The binder covers a mostly helical surface of the BetI-type transcriptional repressor C-terminal domain-containing protein from Streptomycetaceae, where aromatic and aliphatic side chains lie among charged ones. The binder is a 120-residue nanobody, numbered sequentially along its chain rather than by an antibody scheme. Nothing here has been assayed: all structures and effects on binding are computed.

Target: MLSRQVPARERLDAFVDLYLPDGHRDPRWTLWLEVWNRSTTADDETRVRQRELELAWHRDLVALLAEGISRGEFRAVDADRFAVRTRALLDGFGTYLVVGLPGIDREQVLGHVGEHLDTSLLPASSI

Starting design: QVQLQESGGGLVQAGGSLRLSCAASGSDLNFLVMGWYRQAPGKQRELVAHSVSESNTDYADSVKGRFTISRDNAKNTVYLQMNSLKPEDTAVYYCNALEPSPGRRDSDYWGQGTQVTVSS

A model of the two together, with the target as the first chain:
């Protein structure tokens, strides 16, 4: 049995596409932001639940980065720290999309994230 | 992990009303986007209504003003009140739940469906 290998950079594109909202009023993202807002009232159960969901996404991204590093497809970065920064970027752009910020669309967001990944992860010889 | 059980379907005359119920278990409604979908024979499943929260709801154009989605957090149950029913509302109605997340991880949760039949 042979499995088809997909370049790690393409798997990151798939991750980013799955992570970002479809657009304005995406229901999963809308509830995500509302749960976050509720946590400002110090509901410990809500904070724990929200943290668990964030960690699941974080672990998936770290595993993906670590695999690309081990295969020599990405620079040897600290995968955990890189994932923290990348998720913050995705959360920021995802929020812009969900609230319908004028002048920001999904194509532009994908372009911004793609540039971040290319300049930060790809070996210097690929530039 | 999240389980959904619909009830309240049946046979009703055009112009009548029904209330569907969806009891959720495995998670609190406050952590779920709840929705109702329907599938008529030979058609694709379509969104009827969803509730992000008690105050954030949305409806398909074909049901606006006739259907109302609501929640009872104490019973962990979502309702679909269907008024002014038409024969074209005949379908299997499914309850759906989504967990809040920055994005899509994998699966929705679905109930088994309940038949609604509207006779002329």
């Amino acid at each position: 049995m042979l499995s088809r290998q997909v370049p790690a950079r393409e798997r990151l594109d798939a991750f980013v596409d799955l992570y970002l909202p479809d657009g304005h009023r995406d229901p999963r993202w809308t509830l995500w932001l509302e749960v976050w807002n509720r946590s400002t009232t110090a509901d410990d159960e809500t904070r724990v639940r929200q943290r668990e969901l964030e960690l699941a996404w974080h672990r998936d991204l770290v595993a993906l980065l670590a695999e690309g590093i081990s295969r020599g497809e990405f620079r040897a970065v600290d995968a955990d720290r890189f994932a923290v920064r990348t998720r913050a970027l995705l959360d920021g752009f995802g929020t812009y999309l969900v609230v319908g910020l004028p002048g920001i669309d999904r194509e532009q967001v994908l372009g911004h994230v793609g540039e971040h990944l290319d300049t930060s992860l790809l070996p210097a010889s690929s530039i | 992990q999240v389980q959904l059980q619909e009830s309240g379907g049946g046979l009703v005359q055009a112009g009548g009303s029904l209330r569907l119920s969806c009891a959720a278990s495995g998670s609190d409604l406050n952590f779920l986007v709840m929705g109702w979908y329907r599938q008529a024979p030979g058609k694709q499943r379509e969104l009827v209504a969803h509730s992000v929260s008690e105050s954030n709801t949305d409806y398909a154009d074909s049901v606006k003003g006739r259907f109302t989605i609501s929640r009872d957090n104490a019973k962990n149950t979502v309702y679909l009140q269907m008024n002014s029913l038409k024969p074209e509302d005949t379908a299997v109605y499914y309850c759906n739940a989504l967990e809040p997340s920055p994005g899509r991880r994998d699966s929705d949760y679905w109930g088994q469906g309940t038949q609604v039949t509207v006779s002329s």

Initially, the binder's CDR1 meets target Val35, Arg38 and Thr46, while CDR2 rests on Pro27, Thr30 and Leu31. CDR3 lies against target Tyr19, Trp29, Trp32 and Trp57 and forms salt bridges with Arg28, Arg49 and Asp60.

## Variant 1: S27T and V33I

In CDR1, Ser27 grazes target Arg49, and Val33 packs against target Pro27 and Leu31. With S27T and V33I, the binder is predicted to hold the target less firmly than the starting design. Thr27 remains peripheral, Ile33 keeps only Leu31, and binder His50 and Val52 also leave Pro27. The larger isoleucine may displace its neighbours, although the mutations are not tested separately.

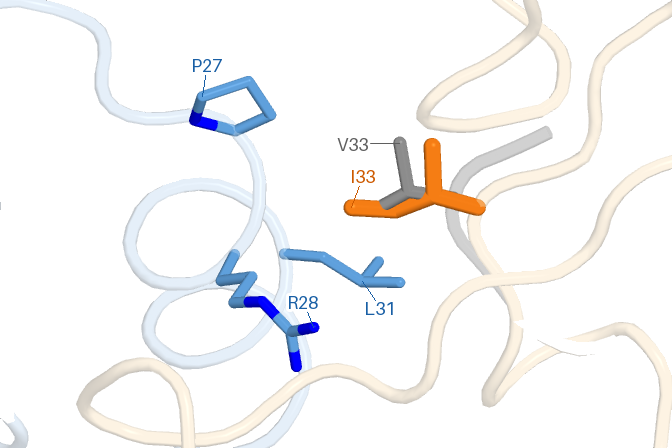
V33I beside target Pro27, Arg28 and Leu31, with the old side chain gray, the new one orange and target residues blue. Each close-up shows one of several predicted models, with close polar atoms joined by dashes; a bond that most other predictions lack is treated as absent in the text.

## Variant 2: G103Y and D108E

In CDR3, Gly103 lightly touches target Leu18, Tyr19, Arg28, Trp29 and Trp57, while Asp108 pairs with Arg28. Predicted binding under G103Y and D108E is impaired. Tyr103 packs against Phe15, Tyr19 and Trp57, but Glu108 loses the salt bridge, and binder Glu99 and Ser101 lose hydrogen bonds. Either the added ring or the longer acid could disturb the loop's fit.

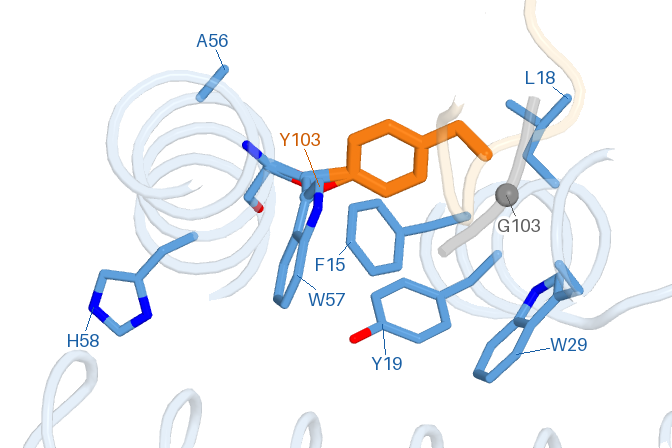
G103Y among target Phe15, Tyr19, Trp57 and nearby residues.

## Variant 3: L32Q

Leu32 in CDR1 makes only marginal contact with target Leu31. In the L32Q variant, modelled recognition of the target is poorer. Gln32 is equally marginal, but binder Phe31 loses its packing on Thr46, and Pro100 its packing on Trp32. The hydrophobic leucine may therefore support the binding loops.

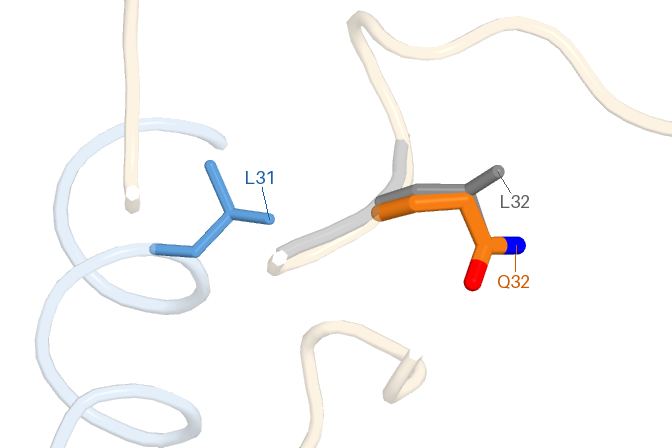
L32Q next to target Leu31.

## Variant 4: N30D and P102R

The backbone of Asn30 in CDR1 hydrogen-bonds to target Arg38, and Pro102 in CDR3 nestles among target Tyr19, Trp29, Trp32 and Trp57. N30D with P102R yields a binder expected to grip about as firmly as the best design so far, and neither mutation is kept. Asp30 retains the backbone bond. Arg102 hydrogen-bonds to Tyr19 and forms salt bridges with Glu54 and Asp91, but leaves Trp57 and approaches the like-charged target Arg87, so gains and costs may cancel.

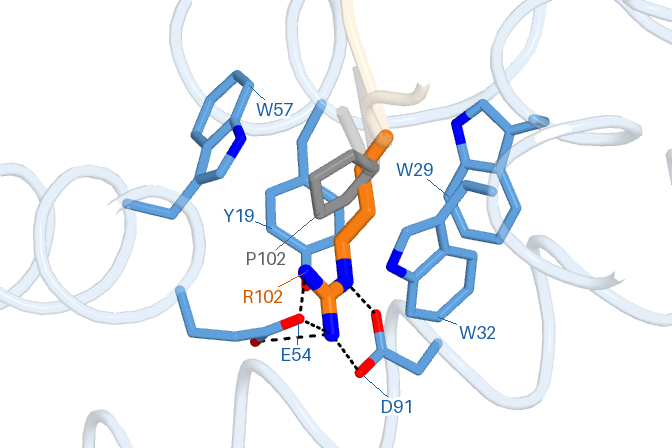
P102R with target Tyr19, Trp29, Trp32, Glu54, Trp57 and Asp91.

## Variant 5: N30H and E99W

Asn30 bonds through its backbone to target Arg38, while Glu99 in CDR3 has a backbone bond to target Arg28 and a salt bridge with Arg49. With N30H and E99W, the computed hold on the target is weaker. The complex cannot be modelled reliably, so the new contacts are unknown. Replacing an acid with a bulky indole near arginines is a plausible cause, but His30 may contribute.

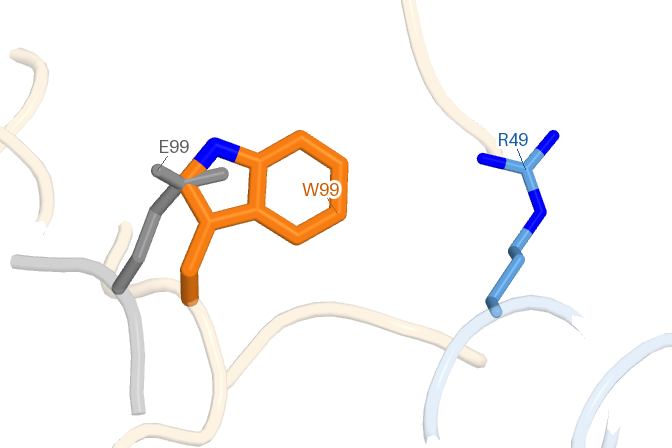
E99W and target Arg49.

## Variant 6: S101G

Ser101 in CDR3 hydrogen-bonds to target Trp57. Under S101G, binding is predicted to improve, and this becomes the best design so far. Gly101 forms a backbone-to-backbone hydrogen bond with target Arg28, and the backbone bond of Pro102 moves from Trp29 to Trp57. Target Arg49 gains a hydrogen bond from Ser27 and loses its salt bridge with Glu99. Glycine's small size and conformational freedom probably let the loop settle more favorably.

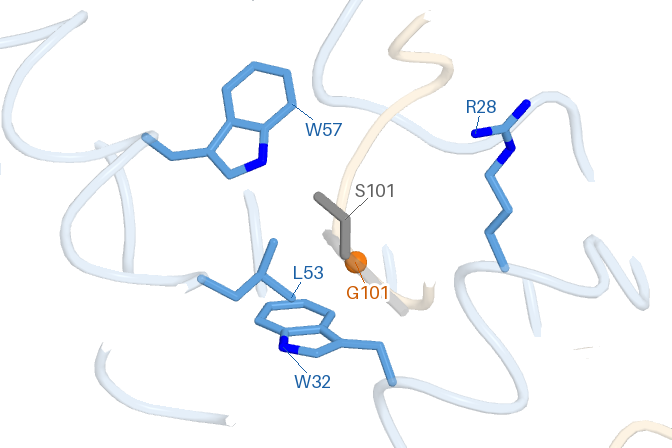
S101G with target Arg28, Trp32, Leu53 and Trp57.

## Variant 7: D28N, L29I and P100V

In CDR1, Asp28 lies near the like-charged target Glu45, and Leu29 has no stable contact. Pro100 in CDR3 packs against target Leu31 and Trp32. In the variant combining D28N, L29I and P100V, predicted recognition is better, and all are carried forward.

Asn28 hydrogen-bonds to Glu45, Ile29 still lacks a steady partner, and Val100 keeps the proline's contacts. Glu99 regains target Arg49 as Ser27 releases it, and binder Arg104 bonds to the backbone of Asp17. Relief of charge repulsion is a likely contributor, though no mutation is isolated.

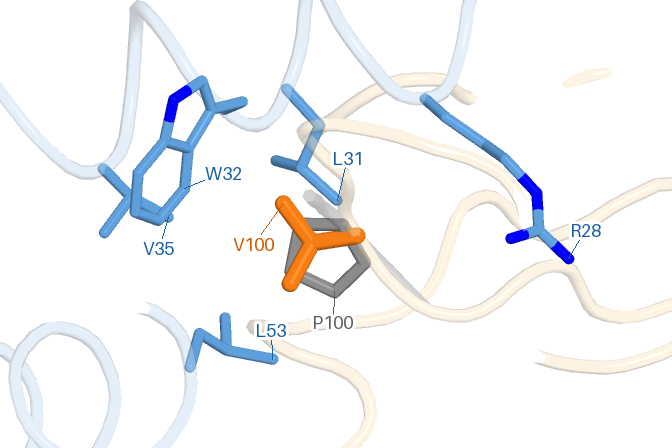
P100V with target Arg28, Leu31, Trp32, Val35 and Leu53.

## Variant 8: V52W and P102K

Val52 in CDR2 sits on target Pro27, Thr30 and Leu31, and Pro102 occupies the target's aromatic cluster. V52W with P102K yields a binder predicted to grip far less firmly than the best design so far. Both positions keep their packing partners. Trp52 adds a hydrogen bond to the Pro27 backbone, while Lys102 bonds to Tyr19 and Trp57 and pairs with Asp91. These contacts do not explain the drop, which might reflect loop strain or the cost of burying a charge.

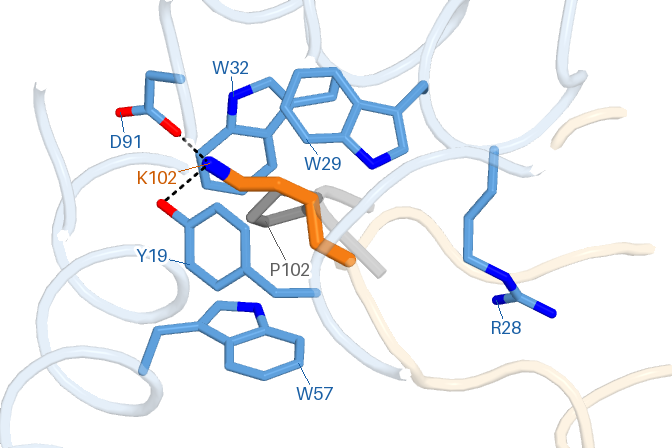
P102K with target Tyr19, Arg28, Trp29, Trp32, Trp57 and Asp91.

## Variant 9: V52L and P102K

V52L changes the valine on target Pro27, Thr30 and Leu31, while P102K again replaces the proline in the aromatic cluster. With this pair, the modelled hold is much weaker. Leu52 packs only on Thr30, and binder Asn28 loses Glu45. Lys102 reaches Glu54 and Asp91 but approaches target Arg87 and no longer packs on Trp57. The lysine, shared with variant 8, is a suspect, but both variants also enlarge residue 52.

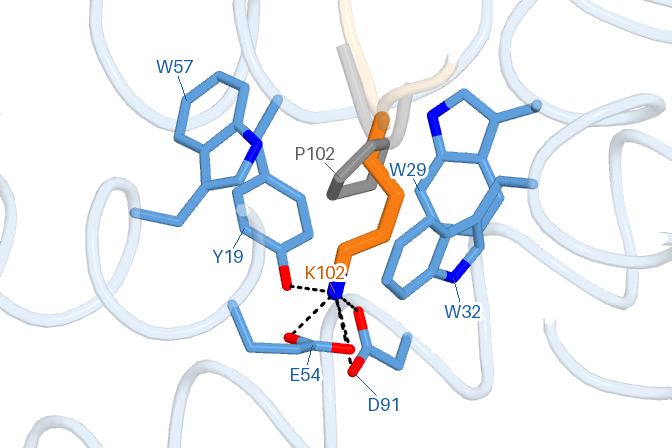
P102K with target Tyr19, Trp29, Trp32, Glu54, Trp57 and Asp91.

## Variant 10: P102L

Here the only change is at Pro102, which contacts target Tyr19, Trp29, Trp32 and Trp57. Computed binding under P102L is severely impaired. Leu102 touches the same rings, and binder Val100 gains Leu53, so the contacts do not account for the loss. Proline's compact ring may hold CDR3 in a suitable shape. The arginine in variant 4 may have compensated through salt bridges, though in an earlier loop sequence and alongside N30D.

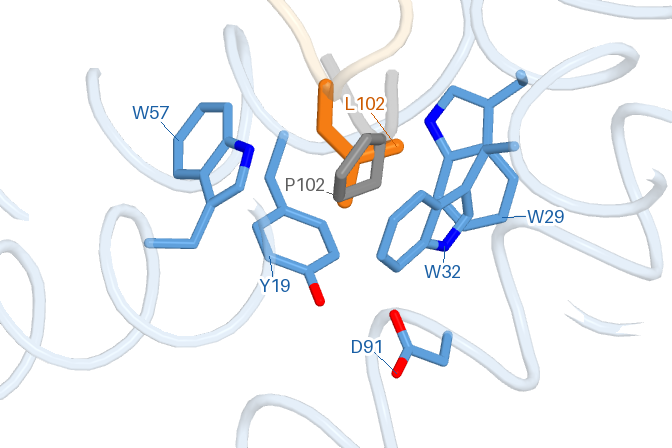
P102L with target Tyr19, Trp29, Trp32, Trp57 and Asp91.

## Variant 11: N30L and P102G

Asn30 supplies the backbone bond to target Arg38, and Pro102 the packing in the aromatic cluster. In the variant with N30L and P102G, predicted recognition is much poorer. Leu30 loses the bond, and Gly102 merely brushes Trp57. Binder Phe31 shifts toward Gln50 and Leu53, while it and Asn28 both leave Glu45. An emptied cluster and a looser CDR3 are plausible causes, but N30L may share responsibility.

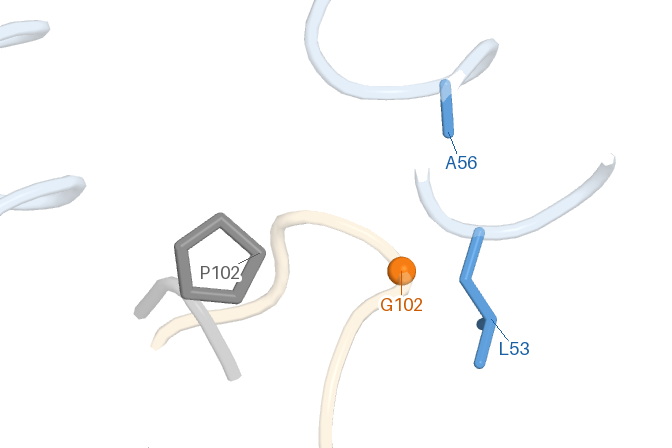
P102G near target Leu53 and Ala56, with the old binder superimposed on the new pose.

## Variant 12: R104L and S107Q

In CDR3, Arg104 forms salt bridges with target Asp17 and Asp22 and a backbone bond with Leu18, although it lies near target Arg106. Ser107 grazes target Arg28. R104L with S107Q yields a far weaker predicted grip than the best design so far. Leu104 packs on Arg28 instead, Gln107 has no stable contact, and CDR1 loses its links to Arg38 and Glu45. Removing a positive charge from this acidic edge is the likelier cause, though it is not tested alone.

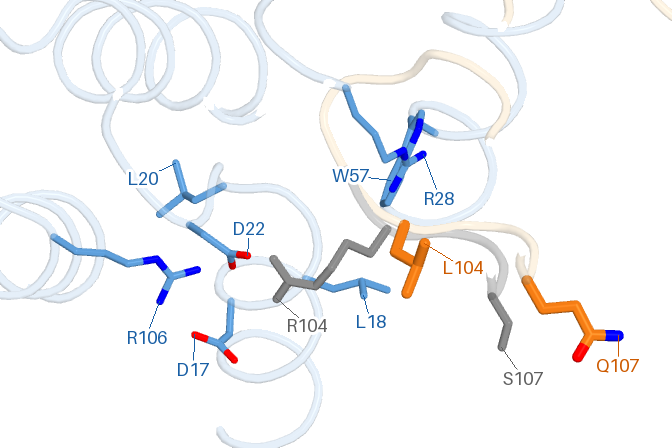
R104L and S107Q with target Asp17, Leu18, Asp22, Arg28 and nearby residues.

## Variant 13: F31S

Phe31 in CDR1 packs against target Val35, Glu45, Thr46 and Arg49. With F31S, the binder is expected to hold the target much less firmly. Ser31 only skims target Leu31 and Arg49, and binder Asn30 loses its bond to Arg38. The phenyl ring appears to anchor CDR1 by filling a space that a small polar side chain cannot.

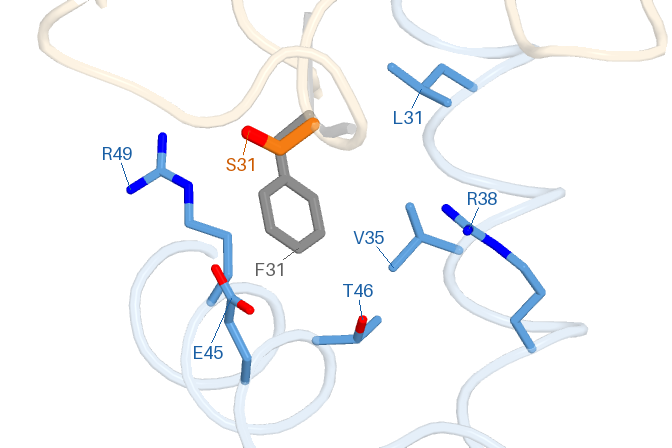
F31S with target Leu31, Val35, Arg38, Glu45, Thr46 and Arg49.

## Variant 14: D106Y and S107D

In CDR3, the backbone of Asp106 hydrogen-bonds to target Arg28, which Ser107 touches lightly. Under D106Y and S107D, predicted binding is improved, making this the best design so far. Tyr106 keeps the backbone bond and Asp107 stays peripheral, so direct contacts offer no explanation. Moving the negative charge along the loop or adding a ring may favor its bound shape.

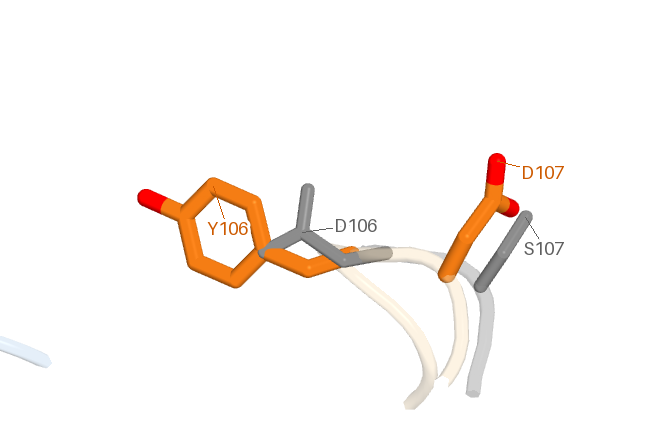
D106Y and S107D, with no target residue near enough to be drawn.

## Variant 15: F31L, V33L and P102L

Phe31 lies against target Val35, Glu45, Thr46 and Arg49, Val33 against Pro27 and Leu31, and Pro102 in the aromatic cluster. In the variant with F31L, V33L and P102L, modelled recognition is far poorer. The leucine at 31 loses Glu45, Leu33 keeps only Pro27, and Leu102 hardly reaches Trp57. Binder Asn28 and Gly101 lose their hydrogen bonds, while His50 and Asn56 gain contacts with Pro27 and Glu34. Given variant 10, P102L could explain much of the decline.

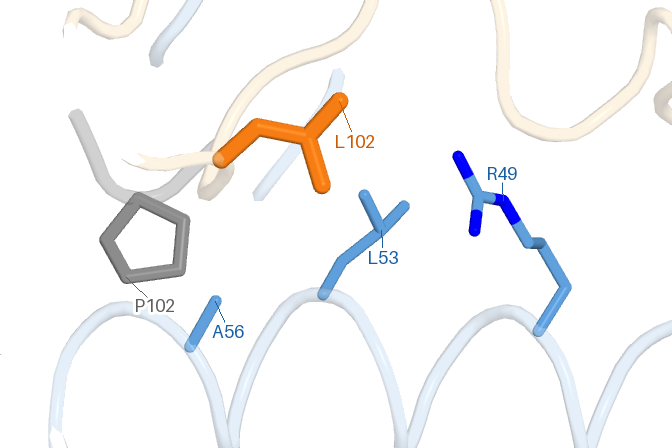
P102L near target Arg49, Leu53 and Ala56, with the old binder overlaid on the new pose.

## Variant 16: V52L and G101P

Val52 rests on target Pro27, Thr30 and Leu31, and Gly101 bonds backbone to backbone with target Arg28. V52L with G101P yields a binder computed to grip far less firmly than the best design so far. No reliable arrangement of the complex emerges. Proline restricts the backbone and lacks an amide hydrogen, so it could undo what glycine allows, but V52L may also be responsible.

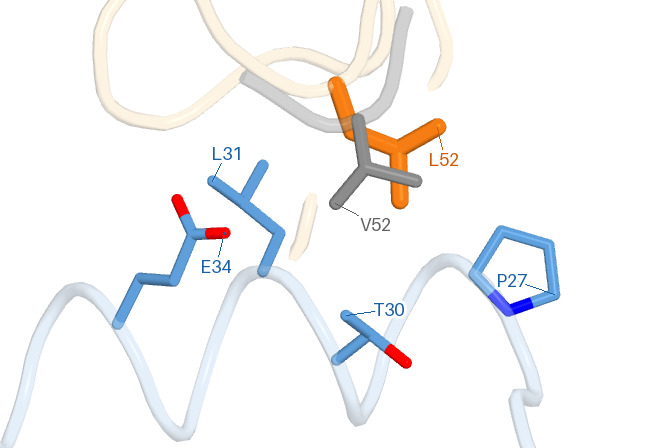
V52L with target Pro27, Thr30, Leu31 and Glu34.

## The final design and the target's preferences

Variant 14 is the best overall, carrying D28N, L29I, P100V, S101G, D106Y and S107D. Its interface is modelled with confidence, and it is predicted to bind far better than the starting design.

Final design: QVQLQESGGGLVQAGGSLRLSCAASGSNINFLVMGWYRQAPGKQRELVAHSVSESNTDYADSVKGRFTISRDNAKNTVYLQMNSLKPEDTAVYYCNALEVGPGRRYDDYWGQGTQVTVSS

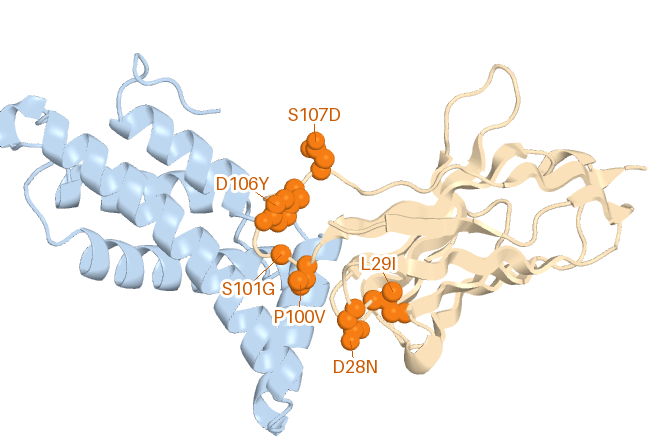
The whole final complex, with the target pale blue, the binder pale orange and side chains that differ from the start as orange spheres.

The predictions favor a CDR3 with flexible Gly101 bonding to the backbone of target Arg28 and compact Pro102 seated among Tyr19, Trp29, Trp32 and Trp57. In CDR1, they favor a large hydrophobic ring at 31 and a hydrophobic Leu32 beside it. These preferences have support from single mutations.

Combined mutations suggest keeping small valines at 33 and 52 over target Pro27 and Leu31, a neutral hydrogen-bonding residue at 28 facing Glu45, and glycine at 103. They also favor positive Arg104 near target Asp22, acids at 99 and 108 near the target's arginines, and the Tyr106 and Asp107 pair. Binder Val100 against Trp32 and Arg105 paired with Asp60 complete the core, although their individual contributions are untested.

The predictions argue against enlarging the valines at 33 and 52, shrinking Phe31, stiffening position 101, or replacing Pro102 merely to add hydrophobic bulk or salt bridges. On this surface, they appear to reward loop fit more than extra contacts.